The target was methylated-DNA--protein-cysteine methyltransferase from Halobacteriales.

Target sequence: MDAGIYALASTYLDRYVQLGVAGDRVIDVSFPKDPDEDARDDHPLFERLSAYFEGVEDDFADVAVGLTMPTNQRAVLEKVREVGYGEQVTVETLTRMTPGLDADEEADRQLARTALAENPVPLLVPDHCVRDAPSGAPPDVEQKLRSLEGL

Starting binder sequence: SDDDDENDEGLTPEQRERRRERRQLKKLFRILQPRIAKYGVPAEIRDYPNGDVALIFDAEKFQ

Predicted starting complex, target first:
């Protein structure tokens, strides 16, 4: 897949889903009101995203992403990807799922919250499925993604 | 910029596409730059004499 910026309009979100692609991986997802003026509209993922916004179940677990963040935060987000479509976990459970973290330690729960807030690829790494937690997406987008999946 | 204005008007379709690709790679680097600065992950934009541009980074450190 050619490196660059890709964007898909989503009437459900009242925004674009904008992808940054490098090294055959999605390294950034954002939700601007207007797309980058040079954005392409032909990313293969866009058929799946369109279906997802129509209510078709998809967890995007097979999509190659690049998590540009520290190893311990990356480990948290890798576990977020294991939460299935329409399912949710608490930050405590997510911390417990994450190798090398101790869910009884507040510092480790805070590290998990930081990883969620710093998520470079929201939606594809579904931080919206973590209850009462930060998201890499704007609050209105997070709420709409939760609603879409029945959360 | 005077490159954007003058060169786009006098460019072949192939030359315009190459300039578009270069702008896209620079935007990707700008997205990555705060993460590189904050986390120290190596990345660069590499220019080649034939006009090609590449974004070079260690995918293992991003994965």
């Amino acid at each position: 897949m050619d490196a660059g910026i890709y964007a898909l309009a989503s009437t459900y979100l009242d925004r674009y889903v904008q992808l940054g692609v490098a090294g055959d991986r999605v390294i950034d997802v954002s939700f601007p009101k207007d797309p980058d003026e040079d954005a392409r509209d032909d990313h293969p993922l866009f058929e799946r995203l369109s279906a997802y916004f129509e209510g078709v179940e998809d967890d995007f677990a097979d999509v190659a992403v690049g998590l540009t963040m520290p190893t311990n935060q990356r480990a948290v987000l890798e576990k977020v990807r294991e939460v299935g479509y329409g399912e949710q976990v608490t930050v405590e459970t997510l911390t417990r799922m994450t190798p090398g973290l101790d869910a009884d330690e507040e510092a480790d729960r805070q590290l998990a919250r930081t990883a969620l807030a710093e998520n470079p690829v929201p939606l594809l790494v579904p931080d919206h499925c973590v209850r009462d937690a930060p998201s890499g997406a704007p609050p209105d987008v997070e709420q709409k993604l939760r609603s879409l999946e029945g959360l | 910029s005077d490159d954007d204005d003058e060169n786009d008007e006098g460019l072949t379709p192939e030359q315009r596409e190459r300039r578009r690709e270069r702008r896209q790679l620079k935007k990707l680097f700008r997205i990555l730059q705060p993460r590189i600065a904050k986390y120290g992950v190596p990345a660069e934009i590499r220019d080649y004499p034939n006009g090609d541009v590449a974004l070079i980074f260690d995918a293992e450190k991003f994965q």

All structures and all gains or losses in binding described here were computed, and none was checked by experiment.

The first round made L32Y in the starting design, which served as the reference. Leu32, in the binder's first helix, lay against target Ile27 and Thr68. The mutation was predicted to impair binding. The variant could not be placed reliably on the target, so its contacts were unknown, but tyrosine may have been too bulky for the site.

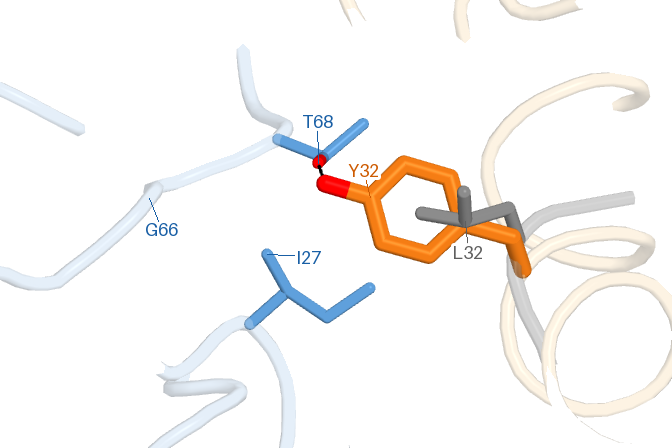
L32Y near target Ile27, Gly66 and Thr68, with the old side chain gray, the new one orange and target residues blue. Here and below, any dashes link polar atoms that lie close in one sampled model; the text counts only contacts that most of the models share.

Round 2 combined E21Q and F62L. Glu21, in the same helix, grazed target Arg40, while Phe62, in a binder loop, rested on target Thr68. The pair was predicted to be tolerated without gain, and the reference stood. Gln21 made no lasting contact, whereas Leu62 touched target Thr68 and Met69 and formed a backbone hydrogen bond to Thr71. The two mutations' effects could not be separated.

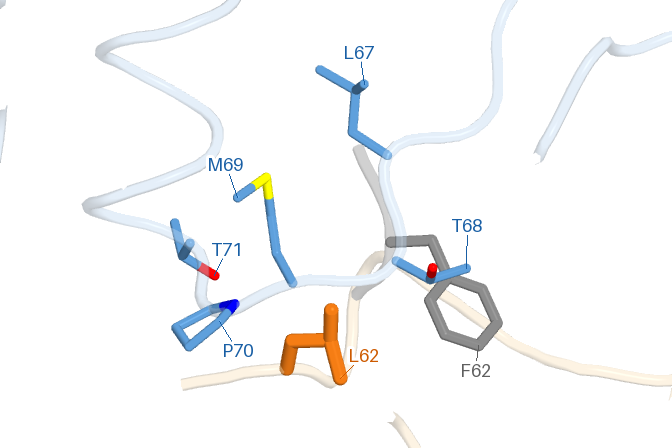
F62L beside target Thr68, Met69 and Thr71, with the old binder superimposed on the new pose.

In round 3, F57Y added a hydroxyl to a binder loop residue that contacted target Ala22. The change was computed to be neutral and was not kept. Tyr57 lay on target Thr68, which binder Phe62 no longer touched, and binder Leu55 took over at Ala22. Contacts had apparently been traded with little net effect.

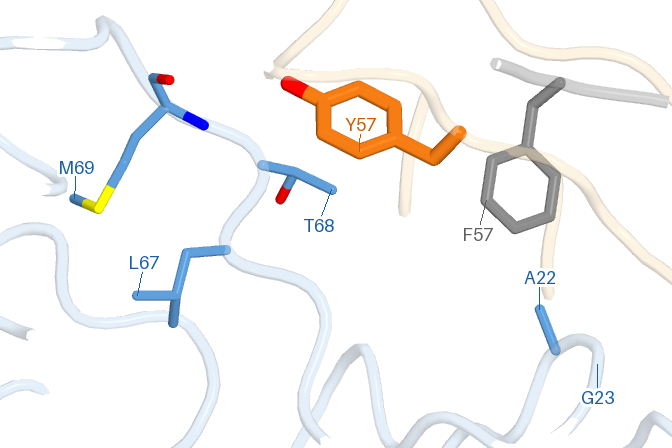
F57Y with target Ala22, Gly23, Leu67, Thr68 and Met69.

Round 4 introduced R20L and L28E into the helix. Binder Arg20 lay against target Asp38 and hydrogen-bonded to its backbone, close to the like charge of target Arg40. Binder Leu28 covered target Ala3, Gly4, Ile5 and Gly20. The variant was a poorer predicted binder. No dependable complex emerged. Burying a carboxylate on that nonpolar patch was a plausible cause, although neither mutation was tested alone.

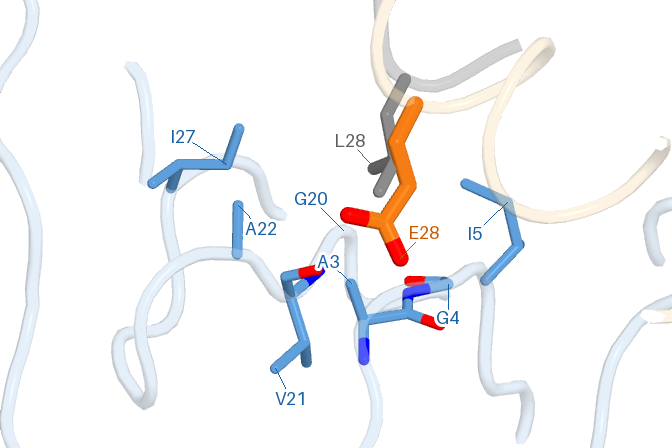
L28E, overlaid on the earlier design's pose, among target Ala3, Gly4, Ile5, Gly20 and their neighbors.

Round 5 paired R20F with I36L. Binder Arg20 sat against target Asp38 and near Arg40, while Ile36, farther along the binder helix, had no stable target partner. Together the mutations were predicted to improve binding greatly, and the variant became the reference. Phe20 lay against both Asp38 and Arg40, and Leu36 still had no partner. Binder Lys27 gained packing against target Ile5 and Asp38 as binder Gln24 lost it, and binder Leu28 shifted from target Ile5 to Val21. Exchanging a repelling charge for a flat ring probably helped, but this round could not divide the credit.

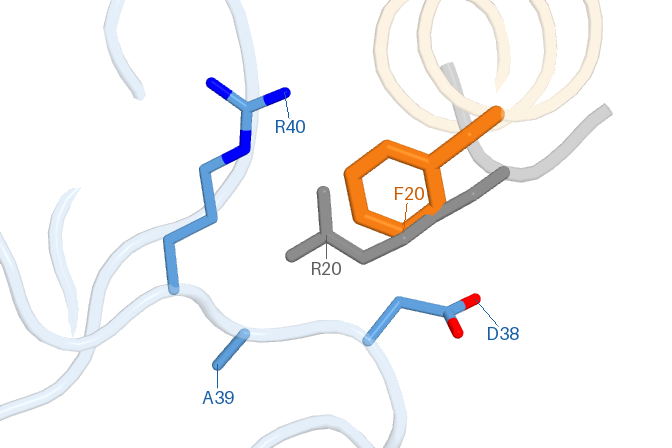
R20F with target Asp38, Ala39 and Arg40.

E21Q and F62R followed in round 6. In the new reference, binder Glu21 was near the like-charged target Asp2, and binder Phe62 contacted target Thr68 and Met69. The combination was computed to be unfavorable. Gln21 only brushed target Asp2 and Ala3, Arg62 found no steady partner, and binder Tyr39 replaced Arg35 against target Thr68. Lost hydrophobic packing at position 62 may have outweighed any relief of repulsion.

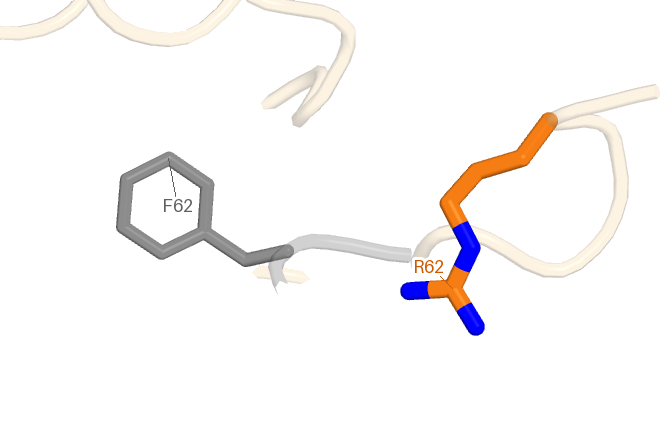
F62R, with the old binder superimposed on the new pose and no target residue near enough to draw.

Round 7 made two helix mutations, R23K and R35H. Binder Arg23 formed a salt bridge with target Asp38. Binder Arg35 formed one with target Asp28, hydrogen-bonded to the backbone of target Ile27, and both touched and hydrogen-bonded to target Thr68. By the model, the variant was far less likely to bind. Its position on the target was uncertain. Histidine lacks arginine's reach and is mostly uncharged, though R23K could also have contributed.

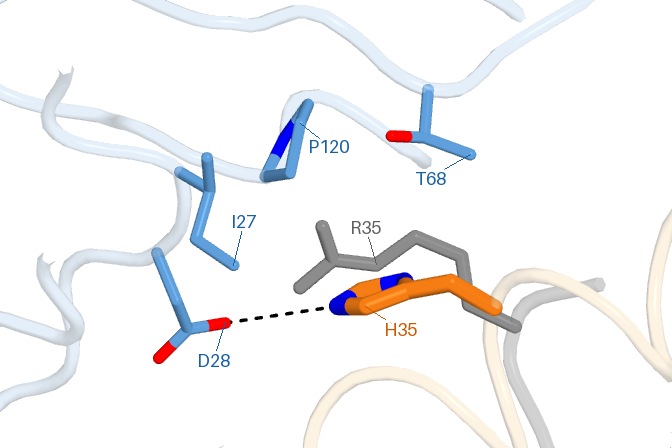
R35H with target Ile27, Asp28, Thr68 and Pro120.

In round 8, R35Q alone altered the binder residue that linked target Ile27, Asp28 and Thr68. It was predicted to be severely damaging. Gln35 only skimmed those residues and target Pro120, and a new contact between binder Leu36 and Thr68 did not compensate. Glutamine can donate hydrogen bonds, but it seemed to lack the length and charge this site favored.

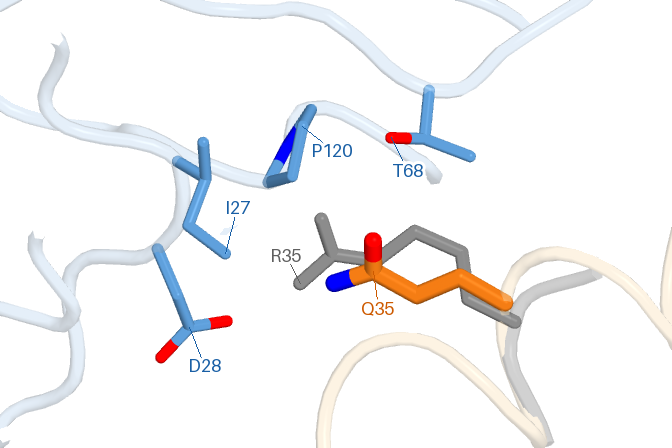
R35Q beside target Ile27, Asp28, Thr68 and Pro120.

Round 9 tried R35N, putting a shorter amide in place of the same salt-bridging arginine. This was computed to be strongly unfavorable. Asn35 had no persistent target contact, although binder Leu36 again reached target Thr68. All three replacements were consistent with a need for a long cation able to engage both target Asp28 and the Ile27 backbone.

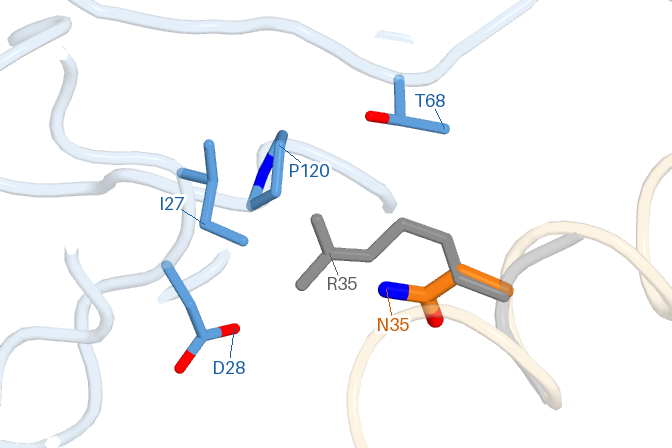
R35N near target Ile27, Asp28, Thr68 and Pro120.

Round 10 made F20I, replacing the binder ring that lay on target Asp38 and Arg40. The result was a poorer predicted binder. Ile20 held neither contact, and binder Arg35 lost its packing against target Thr68. Hydrophobicity alone therefore seemed insufficient, perhaps because a short, branched side chain could not span the surface that the ring covered.

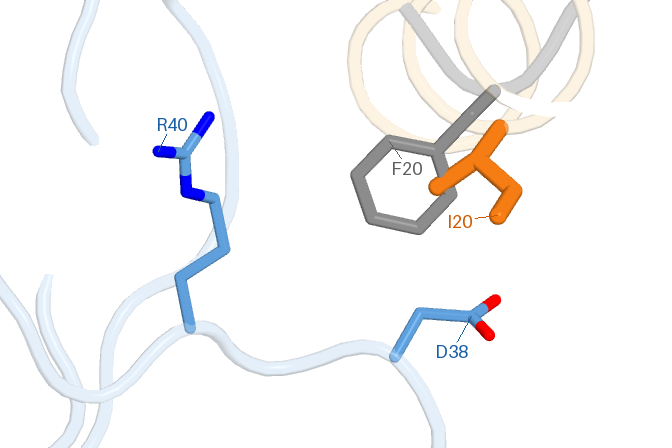
F20I with target Asp38 and Arg40.

The mutation in round 11 was K27T. From the binder helix, Lys27 lay along target Ile5, Asp36 and Asp38 and formed salt bridges with both aspartates. The change was predicted to impair binding severely. Thr27 kept only the Ile5 contact. Binder Leu28 left target Ala3, Gly4 and Val21 and picked up Ile27, while binder Gln24 met target Arg40. Threonine, short and neutral, could not pair with the acidic loop, and losing that anchor probably disturbed the neighboring packing.

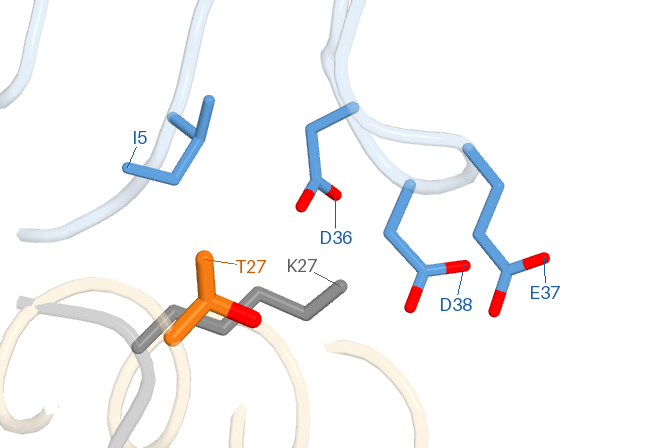
K27T with target Ile5, Asp36, Glu37 and Asp38.

Round 12 tested F62L by itself, at the binder loop position that contacted target Thr68 and Met69. It was predicted to be advantageous and joined R20F and I36L in the reference. Leu62 settled on target Met69 and Pro70, with a hydrogen bond between its backbone and that of target Thr71. Binder Leu36 now touched Thr68, while binder Arg35 gave up its contacts there. The smaller side chain may have let the backbones approach. The neutral result of round 2 could have reflected either the accompanying E21Q or the different residues at positions 20 and 36.

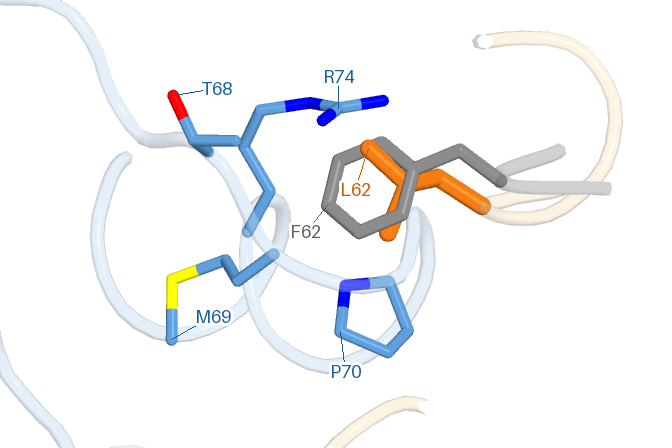
F62L with target Thr68, Met69, Pro70 and Arg74.

In round 13, K38R changed a binder helix residue that leaned on target Glu118. Predicted binding was essentially unchanged, and the reference kept lysine. Arg38 made the same contact, suggesting that either long, positive side chain suited this acidic neighbor.

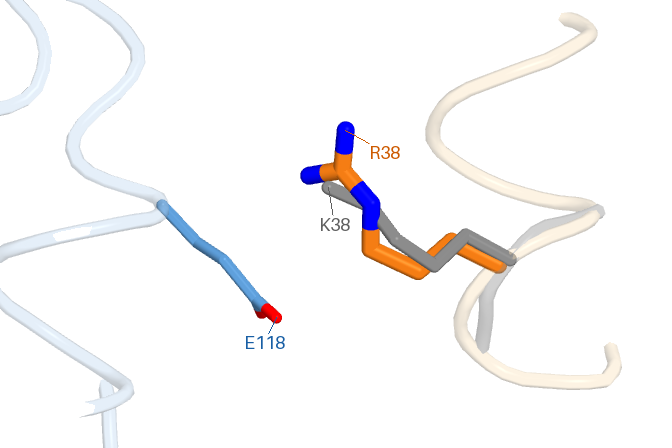
K38R beside target Glu118.

Round 14 placed Q63F at the binder's C terminus, where Gln63 made glancing contact with target Thr71. The model rated this variant less likely to bind. Phe63 touched Thr71 just as lightly, and binder Leu32 and Arg35 replaced Leu36 against target Thr68, with Arg35 regaining its hydrogen bond. These contacts did not clearly explain the decline.

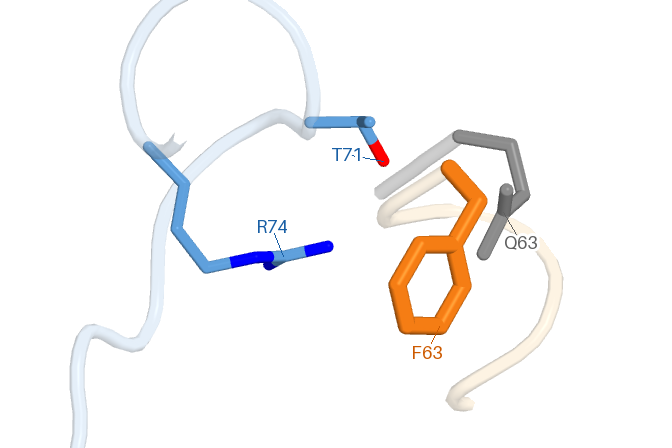
Q63F with target Thr71 and Arg74.

Round 15 combined Q24R with K38R. In the binder helix, Gln24 rested on target Gly4 and hydrogen-bonded to the backbone of target Asp38, while Lys38 contacted target Glu118. The pair was computed to be highly unfavorable. Arg24 lost the hydrogen bond and lay against Asp38 and the like-charged target Arg40, and Arg38 scarcely reached Glu118. Binder Phe20 parted from Arg40, and binder Lys27 from target Ile5. Since K38R alone had been tolerated, Q24R was the likelier cause.

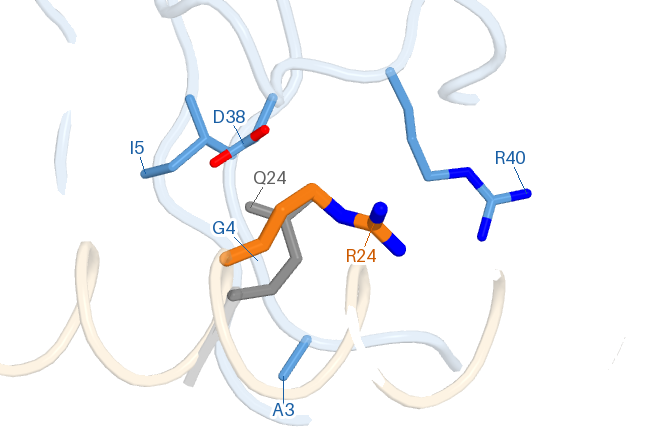
Q24R with target Ala3, Gly4, Ile5, Asp38 and Arg40.

In round 16, Q24R came with L25I. Binder Gln24 connected target Gly4 and Asp38, and its neighbor Leu25 just reached target Ala3. This variant was a much poorer predicted binder. Ile25 sat more firmly on Ala3 and binder Leu28 gained target Ile5, but Arg24 again pressed against target Arg40. Binder Phe20 lost that arginine, and binder Lys27 lost packing on Ile5 and Asp38. Repulsion and crowding probably outweighed the added nonpolar contacts.

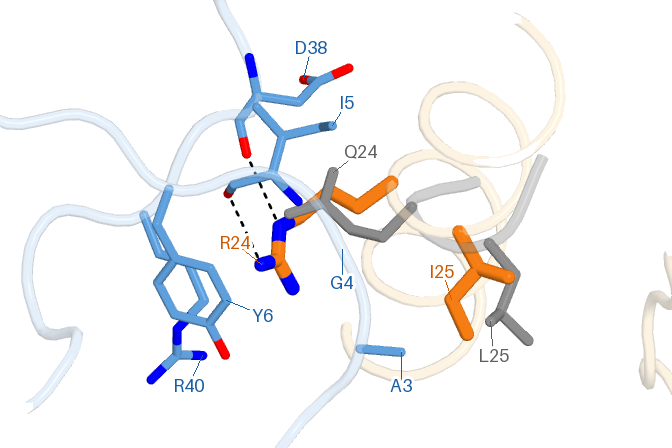
Q24R and L25I with target Ala3, Gly4, Ile5, Tyr6, Asp38 and Arg40.

Round 17 made F20R, returning the binder position on target Asp38 and Arg40 to its starting residue. The reversion was predicted to impair binding. Arg20 recovered the hydrogen bond to the Asp38 backbone, but lacked the ring's packing and put a positive charge near Arg40. This isolated a predicted benefit of Phe20, without showing that it accounted for the whole gain in round 5.

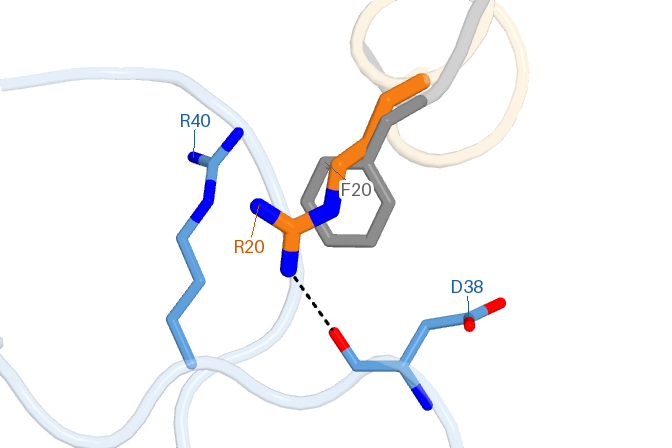
F20R with target Asp38 and Arg40.

Round 18 applied Q24R alone, replacing the binder glutamine that touched target Gly4 and bonded to the Asp38 backbone. It was predicted to be very damaging. Arg24 kept the Gly4 contact but lost the hydrogen bond and lay against target Arg40. Once more, binder Phe20 lost Arg40 and binder Lys27 lost target Ile5. Q24R was thus sufficient for a large predicted loss, probably because it forced a bulky cation against another.

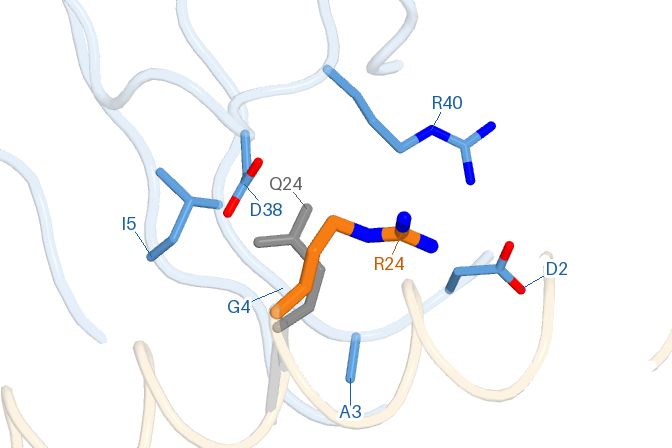
Q24R among target Asp2, Ala3, Gly4, Ile5, Asp38 and Arg40.

In round 19, D52A removed a charge from the binder's second strand, where Asp52 had no regular contact with the target. The mutation was computed to be neutral and was not adopted. Ala52 was equally uninvolved, as might be expected outside the interface.

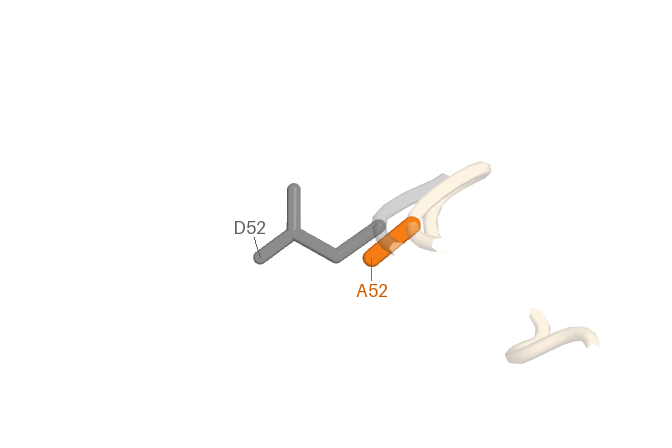
D52A, with no target residue close enough to be shown.

The best design carried R20F, I36L and F62L. It was a far better predicted binder than the starting design, and its interface was modelled with confidence.

Final binder sequence: SDDDDENDEGLTPEQRERRFERRQLKKLFRILQPRLAKYGVPAEIRDYPNGDVALIFDAEKLQ

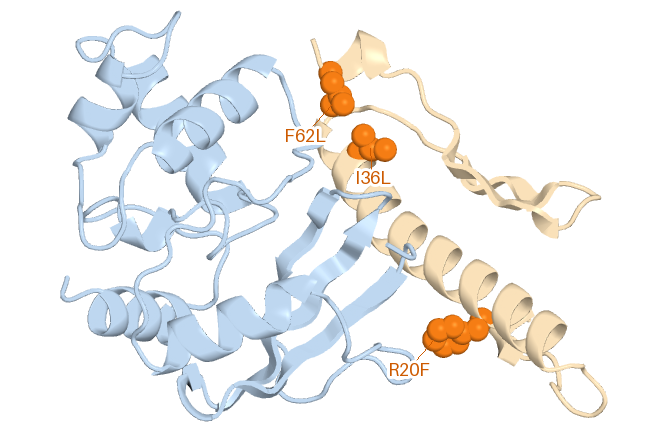
The final complex, with the target pale blue, the binder pale orange and the side chains changed by R20F, I36L and F62L as orange spheres.

For this target, the predictions favored a binder helix that met acidic residues with long, positive side chains: Lys27 for target Asp36 and Asp38, and Arg35 for target Asp28 and the Ile27 backbone. Binder Arg23 added a salt bridge to target Asp38, and position 38 accepted lysine or arginine beside target Glu118. Near target Arg40, they preferred uncharged residues, with phenylalanine at binder position 20 and a hydrogen-bonding glutamine at 24.

The favored design also placed binder Leu28 on the nonpolar patch around target Gly4 and Gly20, Leu32 on target Ile27, and Leu36 on target Thr68, although the separate contributions of Leu28 and Leu36 were not established. In the binder loop, leucine was preferred at 62, where it covered target Met69 and Pro70 and allowed backbone pairing with Thr71. The predictions argued against arginine at binder positions 20 and 24, isoleucine at 20, shorter neutral residues at 27 and 35, tyrosine at 32 and phenylalanine at 63. Less certainly, since the evidence came from paired mutations, they also disfavored charged residues at the nonpolar positions 28 and 62.